# Shaping a Nanobody Against a Streptobacillus PRD Domain

The target comes from a Streptobacillus PRD domain-containing protein, and the binder is a nanobody.

Target sequence: MENLKMRVDILKQAGVIDENISSNVLKVIDMFKDKYNISLNEENGSMLVTHLTMMLKRMRDGESINPLESEELEELKTFTVYENAKDIYSKIEESINQKIDENEHGFMMTHLVTLLGGN

Starting nanobody: QVQLQESGGGLVQPGGSLRLSCAASGLSIRINILSWYRQAPGKERELVATTGSLGRRTQYADSVKGRFTISRDNAKNTVSLQMNSLKPEDTAVYYCNLRSYIAGIETDYWGQGTQVTVSS

The site is mostly helical. It includes the target's acidic Glu71, Glu72, Glu74 and Glu75, nearby Thr78 and Phe79, and a surface bearing Met47, His51, Met54, Arg58 and Phe107 through Thr114. Numbering runs sequentially along each chain, with no antibody scheme.

All structures and binding effects here are computed, not measured. Each variant is compared with the parent sequence, the best design up to that point.

## 1. S53I

Ser53, in the binder's CDR2, hydrogen-bonds to the target's Glu72 and, through backbone bonds, to both Glu72 and Glu75. Modelling places S53I far above the starting design, so it becomes the parent sequence.

Isoleucine keeps the backbone bonds and packs against the target's Glu72 and Thr110. Burying more nonpolar surface probably outweighs the lost hydroxyl bond.

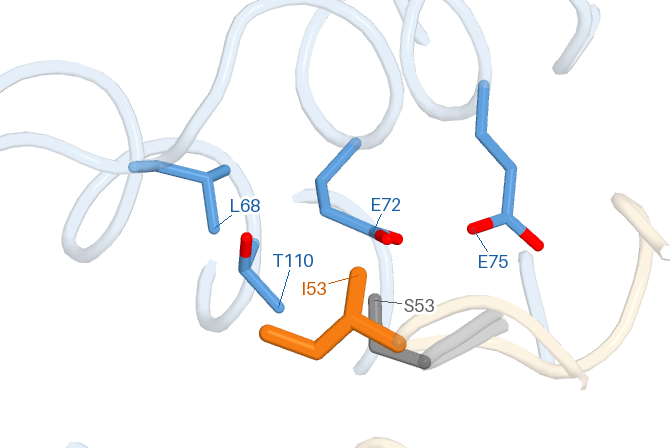
S53I beside the target's Leu68, Glu72, Glu75 and Thr110, with the old side chain gray, the new one orange and target residues blue. Dashes in these pictures mark polar contacts in a single prediction; the description keeps to bonds found in a majority of the models.

## 2. G52V

Gly52, also in CDR2, only grazes the target's Glu72 and Glu75. Summed up briefly, the prediction for G52V is much worse.

No reliable pose emerges. A branched, nonpolar side chain may fit badly so close to these glutamates.

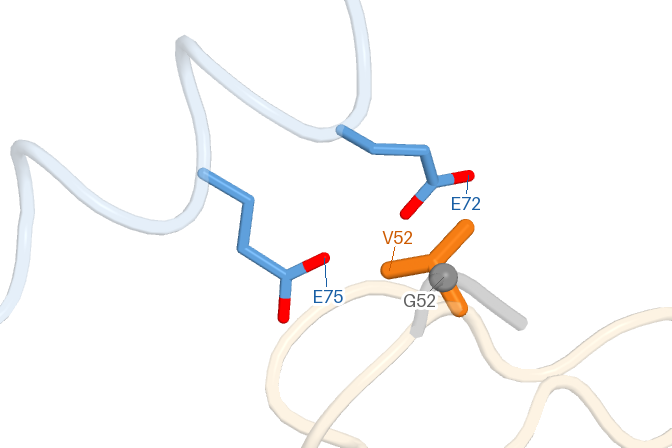
G52V near the target's Glu72 and Glu75.

## 3. A103W

In CDR3, Ala103 rests on the target's Met54 and makes a backbone hydrogen bond with its Arg58. Following A103W, the binder is expected to bind less tightly.

Tryptophan keeps both contacts and adds the target's Thr50, but the binder's Arg57 loses a backbone bond to Glu75. The large ring may nudge the binder out of position.

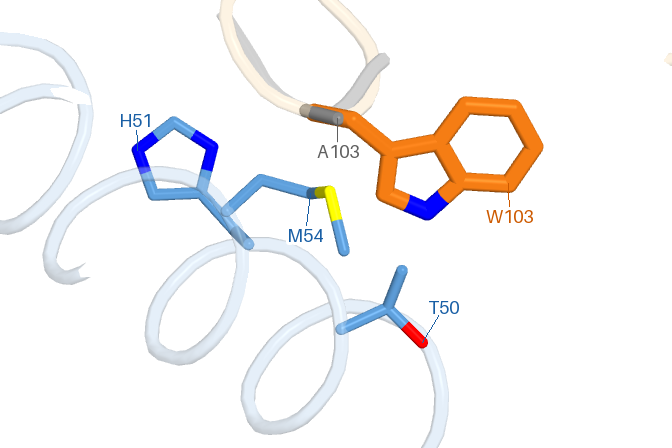
A103W with the target's Thr50, His51 and Met54.

## 4. R56M

CDR2's Arg56 lies against the target's Glu75, Thr78 and Phe79, hydrogen-bonding to Thr78 and making a backbone bond with Glu75. R56M lands far below the parent sequence in the predictions.

Methionine retains the Glu75 and Phe79 contacts but loses Thr78 entirely. Arginine's polar tip seems to supply an anchor that a nonpolar chain cannot.

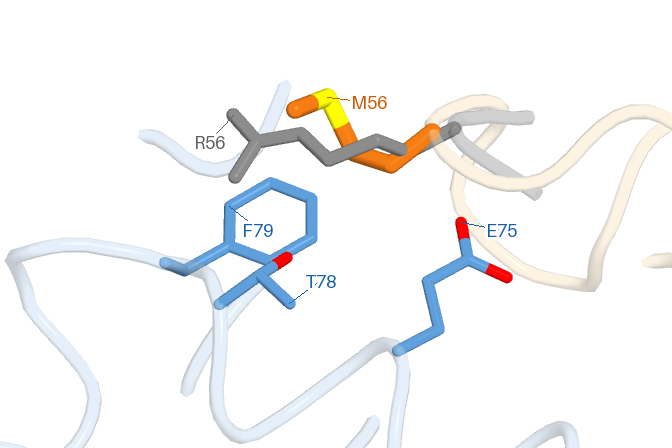
R56M with the target's Glu75, Thr78 and Phe79.

## 5. L54I and Y101M

CDR2's Leu54 nestles among the target's Leu76, Phe79, Thr110, Val113 and Asn119, with backbone bonds to Glu75 and Asn119. CDR3's Tyr101 touches the target's Phe107. The computed verdict on this pair is much worse.

Met101 gains contacts, including the target's Leu68 and Thr110, but Ile54 touches only Phe79 and Gly118 and loses its backbone bonds. Branching nearer the backbone may spoil the fit, though neither mutation is tested alone.

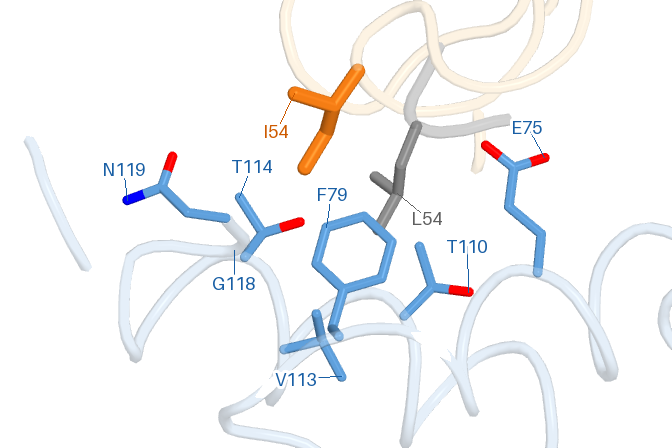
L54I with target residues including Glu75, Phe79, Thr110 and Val113.

## 6. G52S, R57F and Y101F

Gly52 has little contact, and Tyr101 leans on the target's Phe107. CDR2's Arg57 packs on the target's Glu71 and Glu75 and forms a salt bridge with Glu72. Following these mutations, the binder is predicted to bind more tightly, and all three carry forward.

Ser52 hydrogen-bonds to the target's Glu75, Phe57 spreads across Glu71, Glu74, Glu75 and Thr78, and Phe101 stays on Phe107. Glutamates have nonpolar stems, so covering them may compensate for the lost salt bridge. The credit belongs to the group.

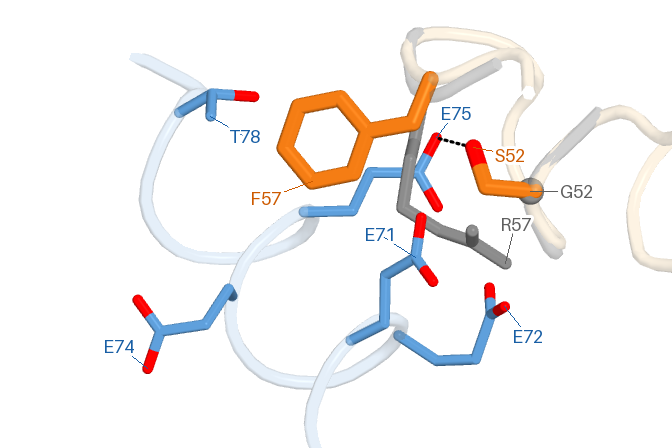
R57F and G52S with the target's Glu71, Glu72, Glu74, Glu75 and Thr78.

## 7. L54F, R56L and F57M

Leu54 now packs on the target's Glu75, Phe79 and Thr110, Arg56 bonds to Thr78, and Phe57 covers the acidic helix. Modelling puts this variant far below the parent sequence.

It has no dependable pose. Leucine, like methionine, lacks arginine's polar tip, but any of the three mutations could contribute.

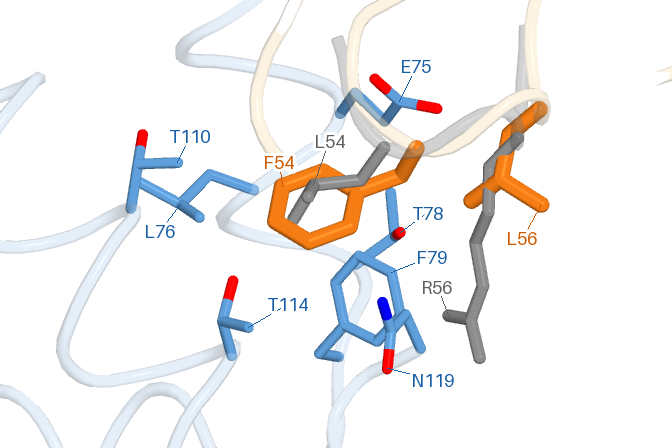
L54F and R56L with target residues including Glu75, Thr78, Phe79 and Thr110.

## 8. I31H, I53R and G104T

CDR1's Ile31 touches the target's Thr114, Ile53 packs on Glu72, and CDR3's Gly104 makes a backbone bond with His51. In short, the forecast is much worse.

His31 hydrogen-bonds to the target's Thr114 and Arg53 forms a salt bridge with Glu72, yet the backbone bonds at binder positions 53 and 104 disappear. The new polar contacts apparently cannot replace them.

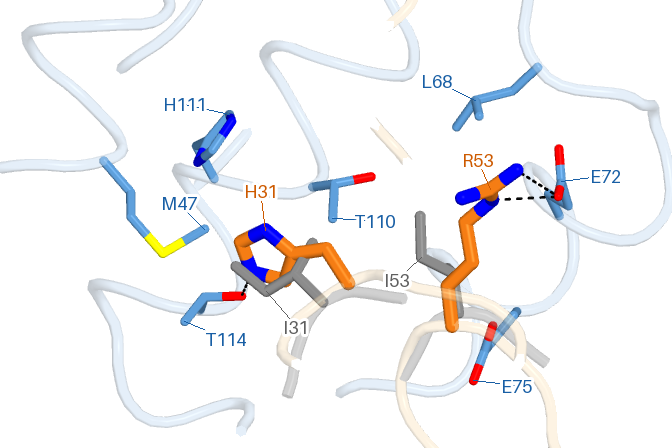
I53R and I31H with target residues including Glu72, Glu75, His111 and Thr114.

## 9. R30I and N32S

In CDR1, Arg30 touches the target's Asn119, while Asn32 has no lasting contact. With both mutations, the binder is expected to bind more tightly, and this variant becomes the parent sequence.

Ile30 merely brushes the target's Thr114, and Ser32 makes no steady contact. However, the binder's Ile31 gains Thr110 and His111, and its Leu54 regains Val113. The benefit may be indirect, through better seating of the loops.

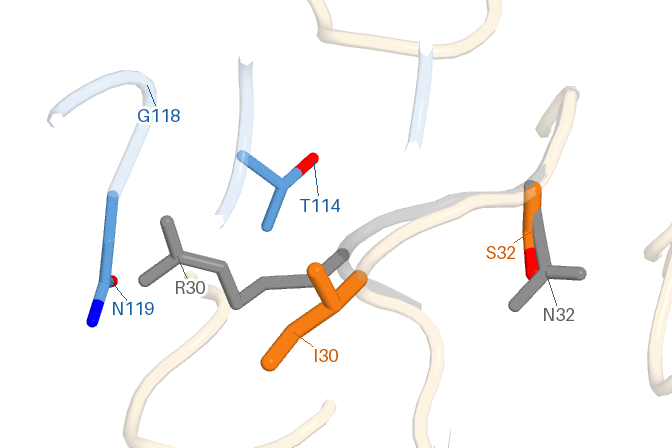
R30I and N32S near the target's Thr114, Gly118 and Asn119.

## 10. I31D, R56Y and F101Q

Ile31 now packs on the target's Met47, Thr110, His111 and Thr114. Arg56 holds Thr78, and Phe101 meets Phe107. The calculations rank this variant far beneath the parent sequence.

The model finds no convincing pose. Making two nonpolar contacts polar while removing the arginine plausibly costs too much at once.

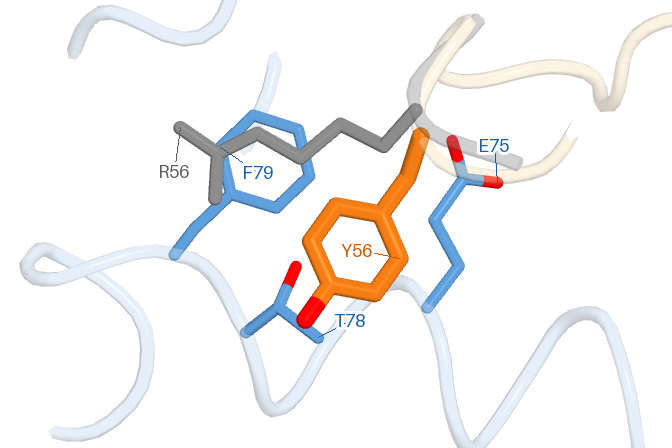
R56Y, laid onto the earlier design's pose, with the target's Glu75, Thr78 and Phe79.

## 11. I33L and F57Q

CDR1's Ile33 packs on the target's Glu72, and Phe57 on Glu74, Glu75 and Thr78. The short version of this prediction is much worse.

Leu33 hardly reaches Glu72, Gln57 keeps only Glu75, and the binder's Ile53 and Leu54 lose their backbone bonds to Glu75. Thinner packing probably loosens CDR2's hold.

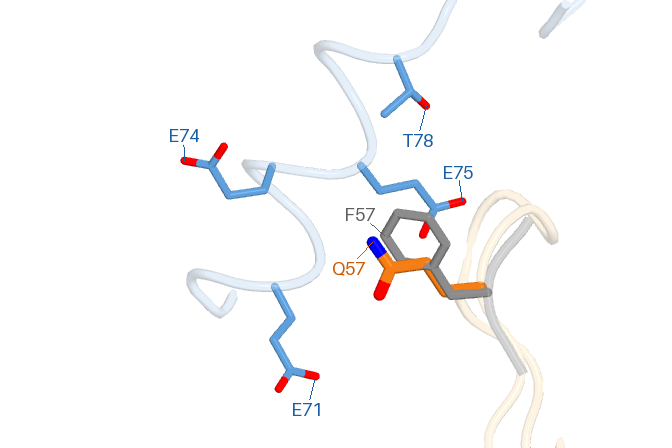
F57Q with the target's Glu71, Glu74, Glu75 and Thr78.

## 12. L54R

Leu54 sits against the target's Glu75, Phe79, Thr110 and Val113. Following L54R, predicted binding is far weaker.

The pose shifts. Arg54 hydrogen-bonds to the target's Thr78 but leaves Thr110 and Val113, and the binder's Ile31 loses Met47 and His111. This largely nonpolar patch seems a poor home for a long, charged side chain.

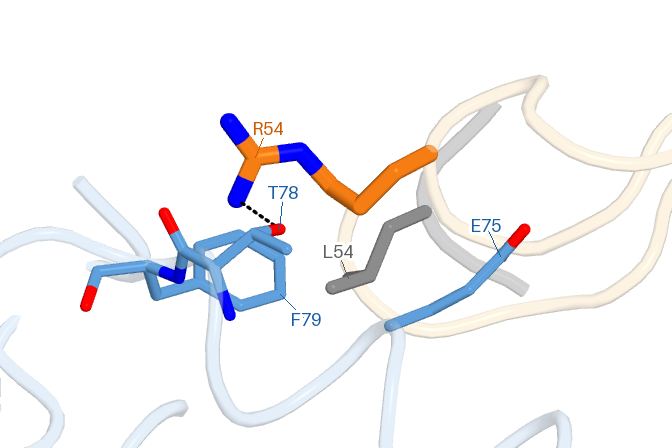
L54R with the target's Glu75, Thr78 and Phe79, the old binder laid onto the new pose.

## 13. I30F and F57I

Ile30 skims the target's Thr114, while Phe57 spans Glu74, Glu75 and Thr78. Modelling places the pair below the parent sequence.

Phe30 packs on Thr114, but Ile57 reaches only Glu75, as glutamine did. This suggests that the ring's breadth matters at binder position 57, although the accompanying mutation leaves some doubt.

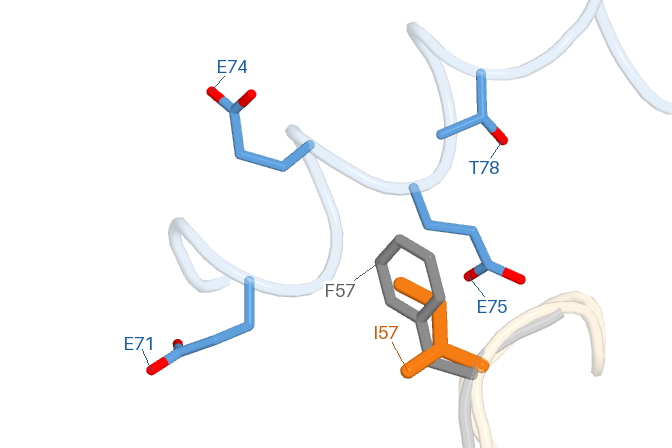
F57I with the target's Glu71, Glu74, Glu75 and Thr78.

## 14. G104F

Gly104's contact is its backbone bond to the target's His51. Put briefly, G104F is computed to be much worse.

Phenylalanine packs on the target's Arg58, but the His51 bond goes, and the binder's Ala103 loses both its contacts. Glycine's small size and flexibility probably let this loop lie close to the target.

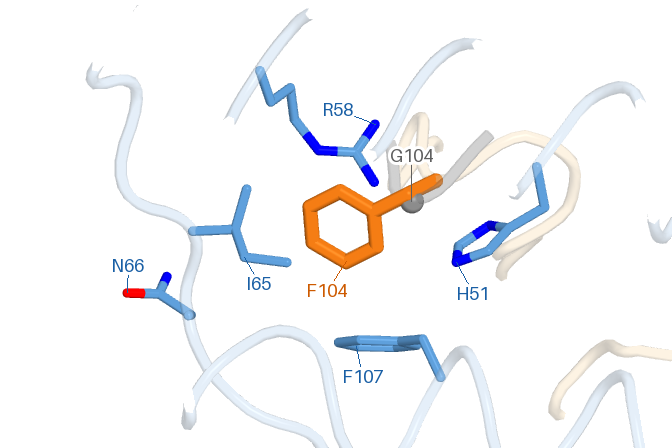
G104F with target residues including His51, Arg58, Ile65 and Phe107.

## 15. I31T and G55S

Ile31 contacts the target's Met47, Thr110, His111 and Thr114, and CDR2's Gly55 makes a backbone bond with Glu75. After these mutations, the binder is predicted to hold less tightly.

Ser55 preserves that bond, while Thr31 loses Met47 and His111. Reduced packing is a likely cause, though serine could also strain the loop.

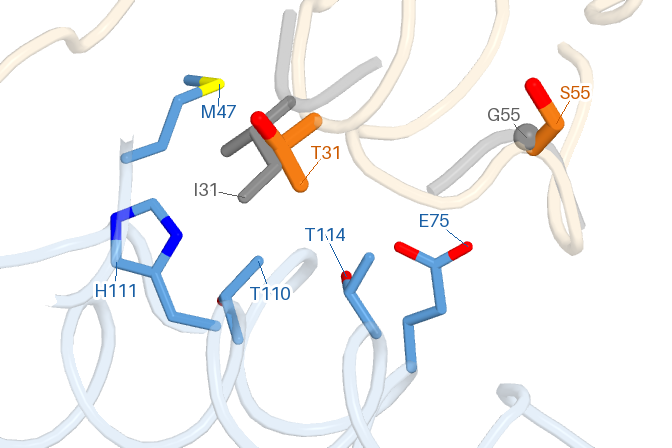
I31T and G55S with the target's Met47, Glu75, Thr110, His111 and Thr114.

## 16. S52R and R56I

Ser52 hydrogen-bonds to the target's Glu75, and Arg56 to Thr78. The predictions put this variant far below the parent sequence.

Arg52 trades its Glu75 bond for a salt bridge with Glu72, and Ile56 loses Thr78. That loss echoes R56M and may well explain much of the drop.

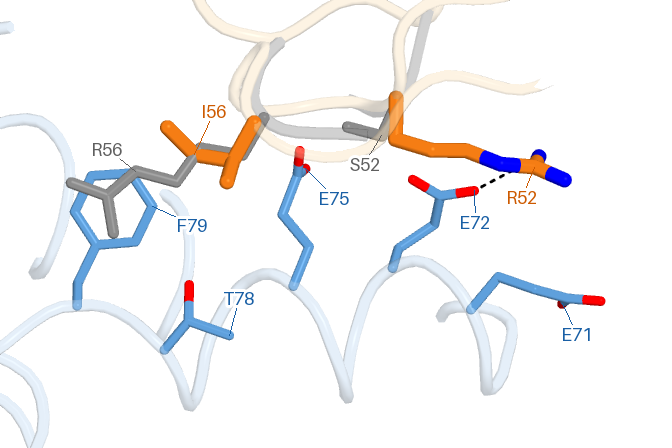
R56I and S52R with the target's Glu71, Glu72, Glu75, Thr78 and Phe79.

## 17. I31T, I53F and R56G

Ile31 packs around the target's Thr110 and Thr114, Ile53 on Glu72, and Arg56 along Glu75, Thr78 and Phe79. The modelled result, in brief, is much worse.

There is no trustworthy pose to inspect. Removing the arginine side chain is a likely contributor, but the effects cannot be separated.

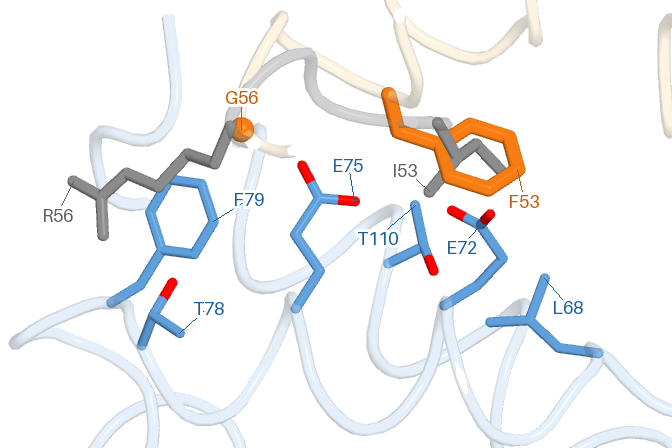
I53F and R56G, laid onto the earlier design's pose, with target residues including Glu72, Glu75, Thr78 and Phe79.

## 18. I31N and G104Q

Ile31 covers the target's Met47, Thr110, His111 and Thr114, and Gly104 makes its backbone bond with His51. Following this pair, the binder is expected to bind far less tightly.

Asn31 hydrogen-bonds to the target's Thr114 but gives up Met47 and His111. Gln104 bonds to His51 and Arg58 and adds packing, yet lacks glycine's backbone bond. These added contacts do not explain the decline, which may reflect the lost isoleucine packing or a strained CDR3.

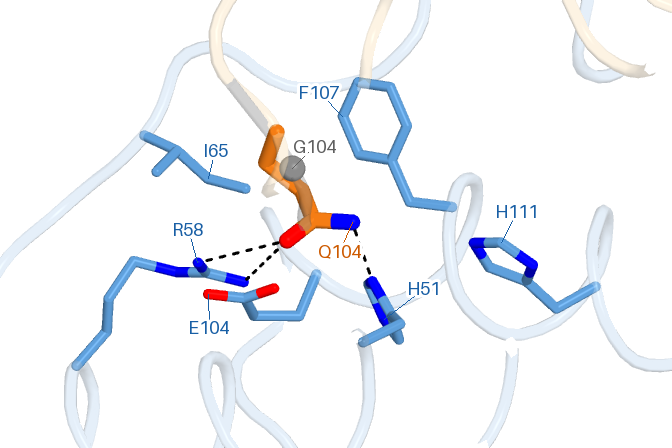
G104Q with target residues including His51, Arg58, Ile65 and Phe107.

## What this target wants

The best design is variant 9, carrying R30I, N32S, G52S, S53I, R57F and Y101F. It is predicted to be far better than the start, with a confidently modelled interface.

Final sequence: QVQLQESGGGLVQPGGSLRLSCAASGLSIIISILSWYRQAPGKERELVATTSILGRFTQYADSVKGRFTISRDNAKNTVSLQMNSLKPEDTAVYYCNLRSFIAGIETDYWGQGTQVTVSS

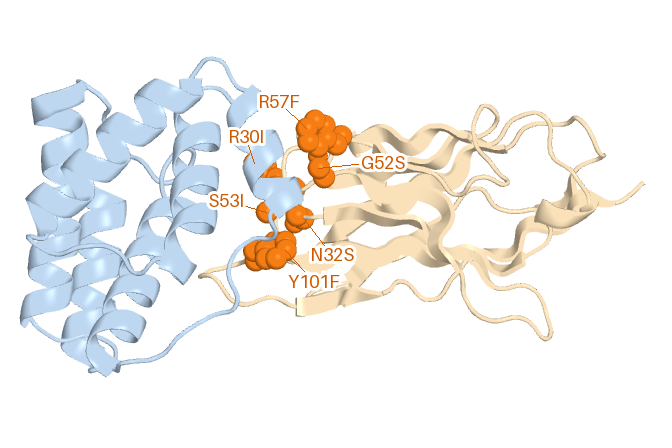
The final complex, with the target pale blue, the binder pale orange and side chains that differ from the start as orange spheres.

The predictions favor an interface led by CDR2, with binder residues 53 to 56 making backbone hydrogen bonds to the target's Glu75. The clearest side-chain preferences are isoleucine at 53 against Glu72, leucine at 54 against Phe79, Thr110 and Val113, and arginine at 56 bonding to Thr78. A small polar serine at 52 and a broad phenylalanine at 57 also fit, though they arrive as part of a group.

In the other loops, the models favor nonpolar packing from Ile31 around the target's Met47 and Thr114, from Ile33 on Glu72 and from Phe101 on Phe107, all on evidence from combined mutations. They also favor keeping the binder's Ala103 and Gly104 small, close to the target's Met54, Arg58 and His51.

The predictions argue against valine at 52, polar residues at 31, replacing Leu54 or Arg56, and bulk at the CDR3 tip. Although the site is acidic, no variant that adds an arginine comes out ahead. Close packing and intact backbone bonds appear to matter more than extra positive charge.